Student: A tyrosine sits amid the helical surface of this target, a DUF3077 domain-containing protein from Pseudomonas, offering both an aromatic ring and a hydroxyl. The binder is a nanobody, numbered sequentially rather than by an antibody scheme.

The target sequence is: MPPLSLPDRLPEPHSREDALVTLYSILQSATATAYENADNLTGLNRKVAMGVVHLIEMAQMWIDSVLEKQAIDLTD

The starting nanobody is: QVQLQESGGGLVQAGGSLRLSCAASGSSEPIKNWGWYRQAPGKQREFVAISVKKRPLYAGSVKGRFTISRDNAKNTVYLQMNSLEPEDTAVYYCNVFHGHKEYWGQGTQVTVSA

Here is the predicted structure of the unmutated complex.
């Protein structure tokens, strides 16, 4: 996957749902990046780095929950 | 260590259909987080469809025309693309999140001519 670079401005999302899925994707990439960093460390340094991974994972769990509720609510 | 193999891209006239496939190998546990993304020249990669649990989610621009599905026995995800438009022209990427890691396919070109 090509590396992510920061744009000068964020693109305008087409909908609230599009924005949430964008966050979902960002959090997956962030988890993977943070985990790779932690996986290269040992001892206390690894434990600290895994703390960041866990924070990102908690944010991911919140987004996953919101997306699942939104999918259910959009169907009749 | 997951490896992804995409297929099904090509050239099609507007109004036509294509089905993309992405087969995953190297995982003994079921993959639960699949997605399709696309990137047109000069644009940022955008979400197309994701399959997380019960129901898929689609980008507004493809809803009603594209369908994501999966075959767990073959460890494969599909994207059925109907009523294709020139604006759908892009490289389409399969994405998997598994075991704290993110995996991307090599991409498959979809070109829709007027």
């Amino acid at each position: 996957m090509p590396p992510l670079s920061l744009p000068d401005r964020l693109p305008e999302p087409h909908s609230r749902e599009d924005a949430l899925v964008t966050l979902y994707s960002i959090l997956q990439s962030a988890t993977a990046t943070a985990y790779e960093n932690a996986d290269n460390l040992t001892g206390l340094n690894r434990k600290v780095a895994m703390g960041v991974v866990h924070l990102i994972e908690m944010a991911q769990m919140w987004i996953d929950s919101v997306l699942e509720k939104q999918a259910i609510d959009l169907t009749d | 260590q997951v490896q992804l193999q995409e297929s099904g891209g090509g050239l099609v006239q507007a109004g036509g259909s294509l089905r993309l496939s992405c087969a995953a190998s190297g995982s003994s546990e079921p993959i639960k987080n699949w997605g399709w993304y696309r990137q047109a020249p000069g644009k940022q990669r955008e979400f197309v469809a994701i399959s997380v649990k019960k129901r898929p989610l689609y980008a507004g621009s493809v809803k009603g025309r594209f369908t994501i599905s999966r075959d767990n026995a073959k460890n494969t995800v599909y994207l059925q693309m109907n009523s294709l438009e020139p604006e759908d022209t892009a490289v389409y990427y399969c994405n998997v999140f598994h075991g704290h890691k993110e995996y991307w396919g090599q991409g498959t070109q979809v070109t829709v001519s007027a």

How do they meet?

Tutor: All the structures and binding effects here are calculated, and only experiments could confirm them. That tyrosine is the target's Tyr24, touched by Ile50 and Val52 of the binder's CDR2. In CDR3, Phe97 rests on the target's Gln28 and Thr31, and His100 on its Tyr35. Each design is compared with the parent sequence, meaning the best so far.

Student: What does I50D do?

Tutor: It is predicted to bind worse. Ile50 lies against the target's Val21 and Tyr24, whereas with aspartate no reliable binding arrangement emerges. Burying a charge against these nonpolar surfaces is probably costly.

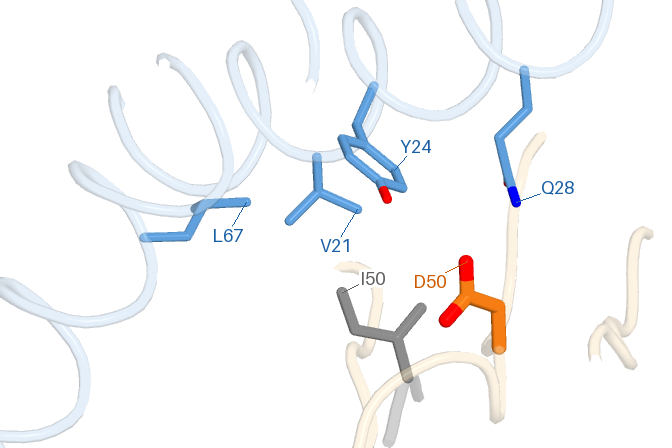
I50D near the target's Val21, Tyr24, Gln28 and Leu67, with the old side chain gray, the new one orange and target residues blue. Each close-up shows one of several predicted models, with close polar atoms joined by dashes; a bond that most other predictions lack is treated as absent in the text.

Student: And L57E, also in CDR2?

Tutor: Predicted affinity is about the same. Leucine touches the target's Ala71, while glutamate leans on Val21. The binder's Lys53 gains a salt bridge to the target's Asp64, but Ile50 loses Tyr24, so the changes may offset each other. The parent sequence stays.

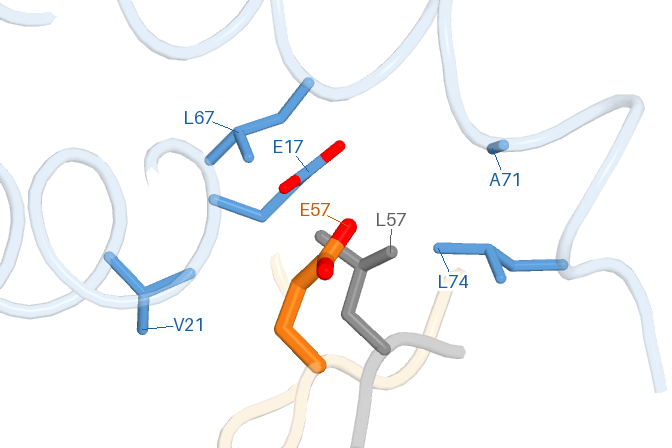
L57E with the target's Glu17, Val21, Leu67 and Ala71.

Student: What about V52R?

Tutor: It comes out far ahead in the prediction. Arginine keeps valine's contact with the target's Tyr24 and adds a salt bridge to Asp64. Its long stem can lie on a ring while its charged tip reaches an acid, which likely explains the gain. The binder also shifts, giving up some nonpolar contacts and bringing framework Gln44 and Arg45 to the target's Ser5 and Met1. This becomes the parent sequence.

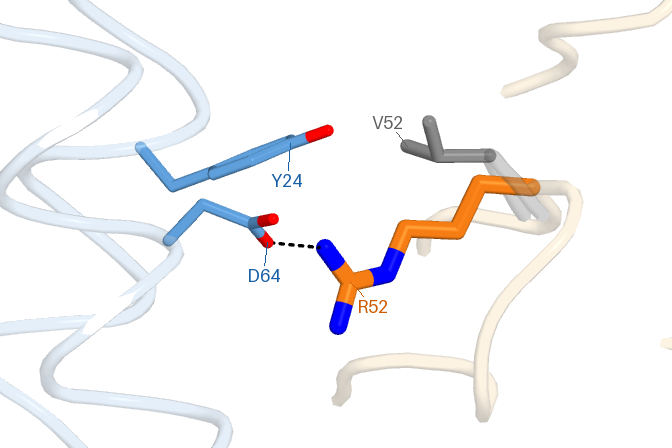
V52R with the target's Tyr24 and Asp64, the old binder overlaid on the new pose.

Student: How does I50V+H100R+K101R fare?

Tutor: The modelled interface improves, and all three mutations carry forward. Val50 still touches the target's Tyr24, though not Ser25. Arg100 keeps histidine's contact with the target's Tyr35, adds Val53 and forms a salt bridge to Glu57. Where Lys101 only grazes the target's Ala32, Arg101 lies on Tyr35 and pairs with Glu36 and Asp39. Again arginines meet a tyrosine flanked by acids, though this design cannot apportion the credit.

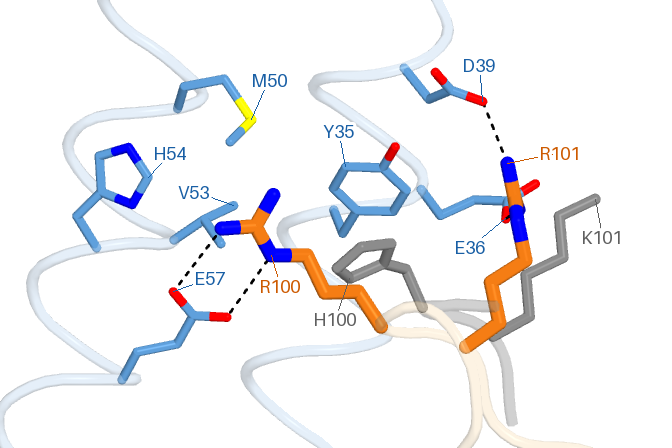
H100R+K101R with the target's Tyr35, Glu36, Asp39, Val53 and Glu57.

Student: What happens with R55A+F97W+E102S?

Tutor: Predicted affinity is much lower. Alanine gives up Arg55's salt bridge to the target's Glu17 and its hydrogen bond to the Leu67 backbone. Serine loses Glu102's hydrogen bond to the target's Ser29. Tryptophan retains Phe97's contacts and adds Ala32. The lost polar links are plausible causes, but the bulkier ring could also contribute.

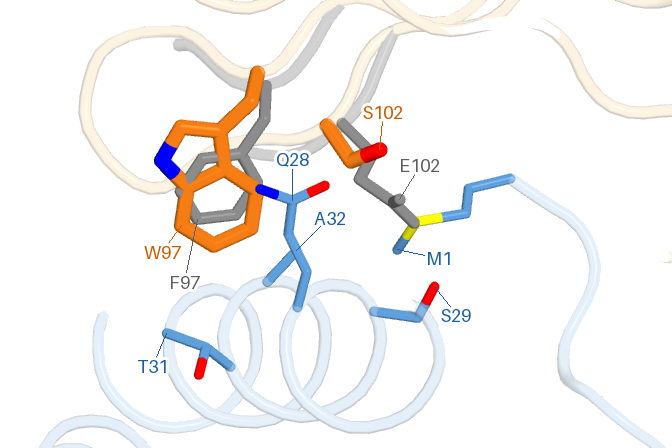
F97W+E102S with the target's Gln28, Ser29, Thr31 and Ala32.

Student: And E102T alone?

Tutor: The prediction is essentially level, so glutamate stays. Threonine loses the target's Ser29 but still rests on Ala32. That hydrogen bond therefore seems dispensable, and is unlikely by itself to explain the previous design's drop.

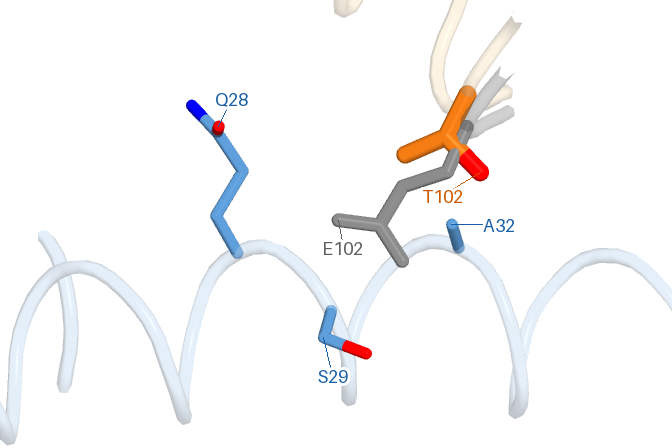
E102T with the target's Gln28, Ser29 and Ala32.

Student: What does V50I+R52V+P56I give?

Tutor: This design falls far behind in the prediction. Val52 touches the target's Tyr24 but cannot replace arginine's salt bridges, which in the parent sequence reach both Asp64 and Glu68. The binder shifts, and Ile50 only brushes the target's Val21 and Ser25, losing valine's contact with Tyr24. Neither residue at binder position 56 holds a contact. Given V52R alone, losing arginine is the likeliest cause.

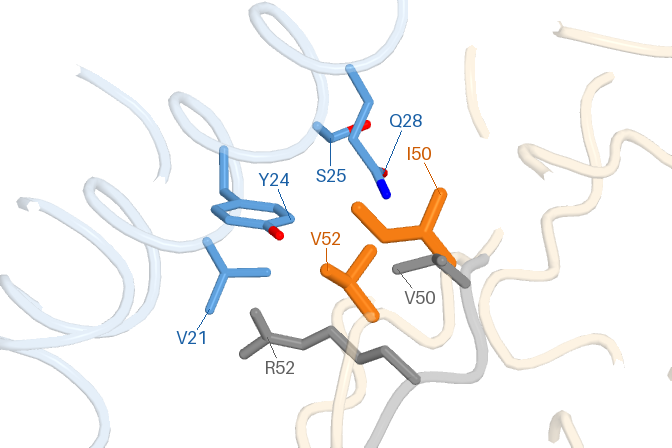
V50I+R52V with the target's Val21, Tyr24, Ser25 and Gln28, the old binder overlaid on the new pose.

Student: What about R101S?

Tutor: It is predicted to bind much worse. Serine scarcely reaches the target's Ala32, and the contacts with Tyr35, Glu36 and Asp39 vanish. This single mutation suggests that Arg101's length and charge matter.

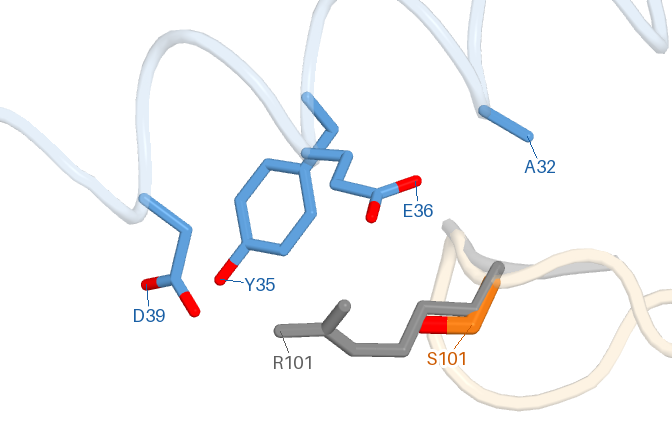
R101S with the target's Ala32, Tyr35, Glu36 and Asp39.

Student: And S28I, in the binder's CDR1?

Tutor: Predicted affinity is higher, and this becomes the parent sequence. Neither serine nor isoleucine makes a lasting contact with the target. Elsewhere, the binder's Arg52 gains a hydrogen bond to Tyr24, Arg55 a salt bridge to Glu68, and Arg100 a contact with Thr31. The effect may be indirect, but the contacts do not show how it arises.

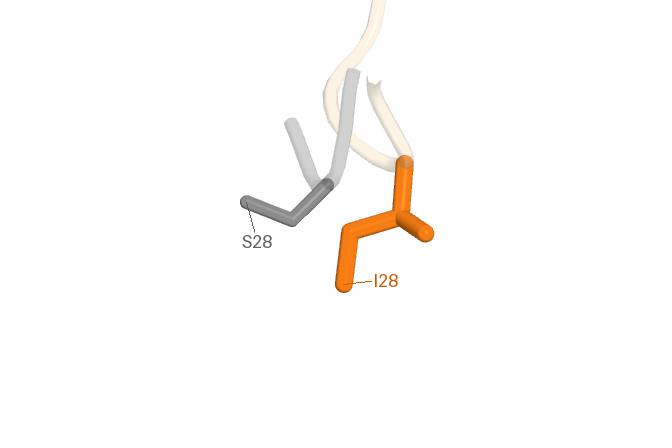
S28I, with no target residue near enough to be drawn.

Student: How does R101G compare?

Tutor: The modelled interface deteriorates. With no side chain, glycine can neither cover the target's Tyr35 nor pair with Asp39. The contacts gained with S28I go too. As with serine, a small residue apparently leaves this patch unserved.

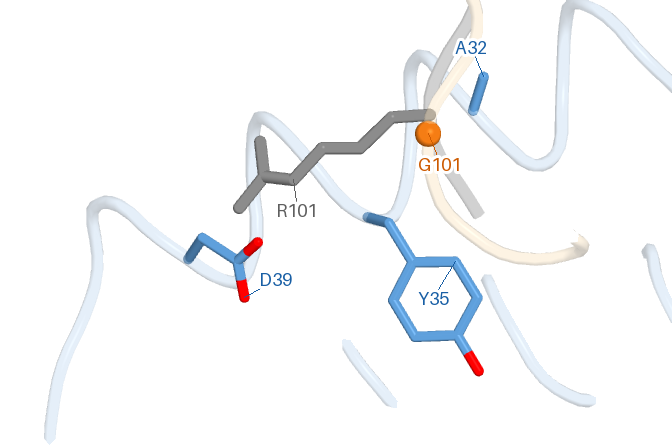
R101G with the target's Ala32, Tyr35 and Asp39.

Student: What does Y58R do?

Tutor: Predicted binding hardly changes, and the parent sequence stands. Both side chains merely skim the target's Val21. Arginine finds no acidic partner here, so extra positive charge alone does not appear to help.

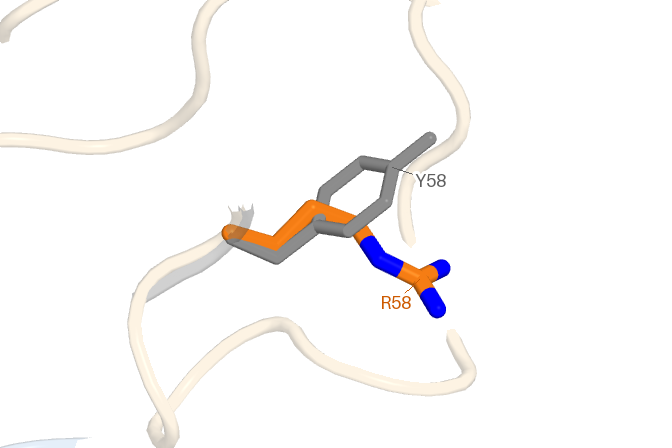
Y58R, with no target residue within drawing range.

Student: And N33D, in CDR1?

Tutor: It comes out behind in the prediction. Aspartate keeps asparagine's hydrogen bonds to the target's Tyr24 and Gln28, but the binder's Asn95 and Glu102 lose theirs to Gln28. An amide can both donate and accept hydrogen bonds, while a carboxylate only accepts, so the swap may unsettle this network. Negative charge may also sit poorly near so acidic a surface.

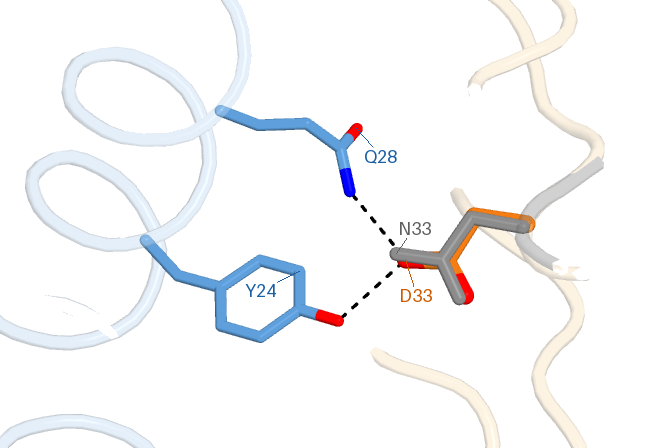
N33D with the target's Tyr24 and Gln28.

Student: What happens with F97R?

Tutor: The modelled interface deteriorates sharply. Phenylalanine covers the target's Gln28, Thr31 and Ala32. Arginine keeps Gln28 and hydrogen-bonds to Ser29, but leaves the other two and makes no salt bridge. This uncharged patch seems to prefer a flat, nonpolar ring.

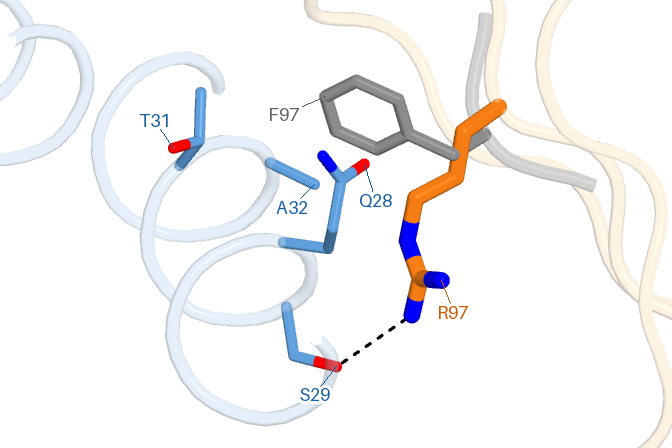
F97R with the target's Gln28, Ser29, Thr31 and Ala32.

Student: What about R52H?

Tutor: Predicted affinity is far lower. Histidine manages a hydrogen bond to the target's Asp64, but loses Tyr24 and the salt bridges to Asp64 and Glu68. Being shorter and mostly neutral, it probably cannot serve the ring and the acids together.

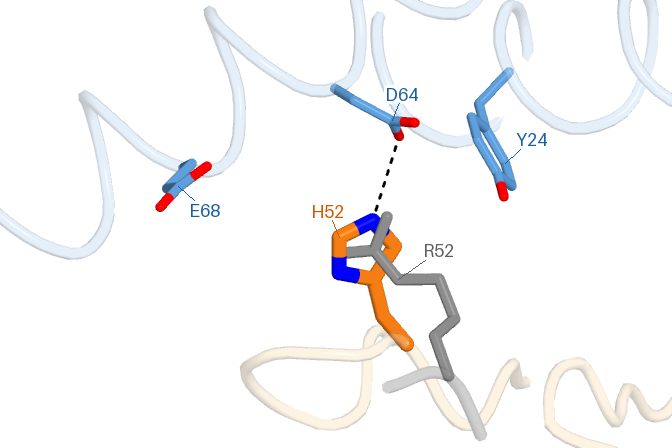
R52H with the target's Tyr24, Asp64 and Glu68.

Student: And R100K?

Tutor: It is predicted to bind about as well, so arginine is retained. Lysine loses the target's Thr31 and Val53 but keeps Tyr35 and the salt bridge to Glu57. Either long, positive side chain seems adequate here.

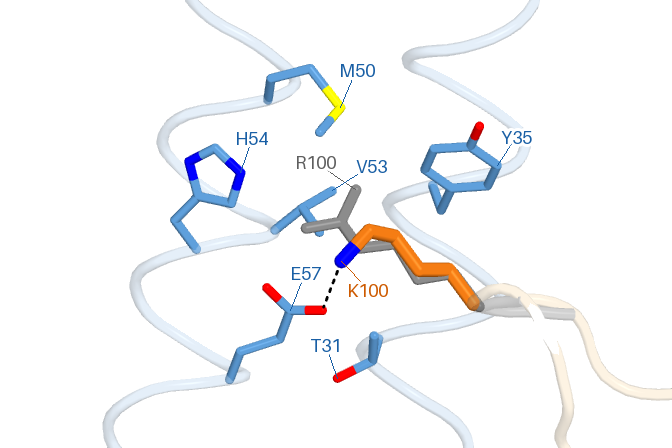
R100K with the target's Thr31, Tyr35, Val53 and Glu57.

Student: How does N33Y+R52D+G99E fare?

Tutor: It lands far behind in the prediction. Tyr33 loses asparagine's hydrogen bonds to the target's Tyr24 and Gln28. Asp52 replaces arginine's salt bridges with a negative charge close to the target's Asp64. Glu99 holds no contact, where glycine just brushes Tyr35. Repulsion fits the other results at binder position 52, though the mutations are not separated here.

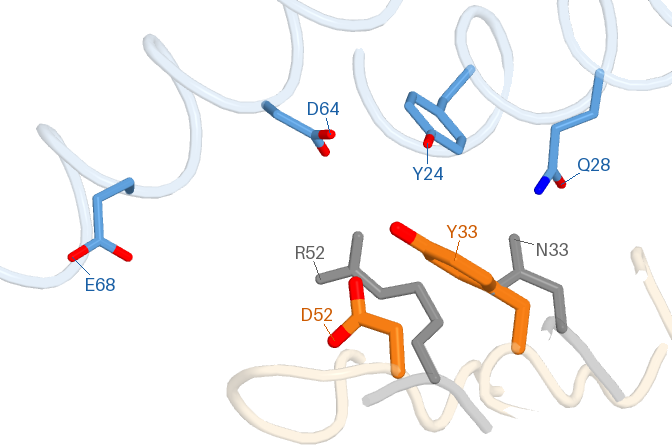
N33Y+R52D with the target's Tyr24, Gln28, Asp64 and Glu68.

Student: Which design is best overall?

Tutor: The one carrying S28I+I50V+V52R+H100R+K101R. It is predicted to bind far better than the start, with a confidently modelled interface.

Its sequence is: QVQLQESGGGLVQAGGSLRLSCAASGSIEPIKNWGWYRQAPGKQREFVAVSRKKRPLYAGSVKGRFTISRDNAKNTVYLQMNSLEPEDTAVYYCNVFHGRREYWGQGTQVTVSA

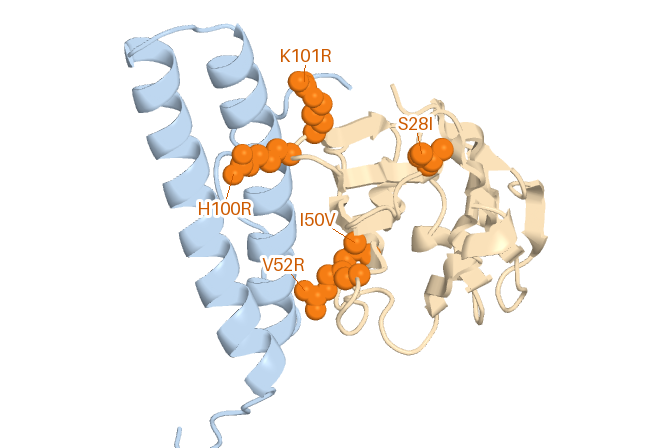
The final complex, with the target pale blue, the binder pale orange and side chains that differ from the start as orange spheres.

Student: So what does this target want from a binder?

Tutor: The predictions favor long, positive side chains where a target tyrosine lies near acids. The binder's Arg52 serves Tyr24, Asp64 and Glu68, its Arg101 serves Tyr35 and Asp39, and arginine or lysine at 100 serves Tyr35 and Glu57. Between these patches, they favor the binder's Phe97 over Gln28, Thr31 and Ala32, and a neutral amide at 33 bonding to Tyr24 and Gln28.

Binder position 50 suits a nonpolar residue, and Ile28 helps for unclear reasons. Arg55, which reaches the target's Glu17 and Glu68, looks worth keeping, though it is never changed alone. Binder positions 57, 58 and 102 tolerate the single mutations tried. The predictions argue against aspartate at 33 or 50, arginine at 97, and short side chains at 52 or 101.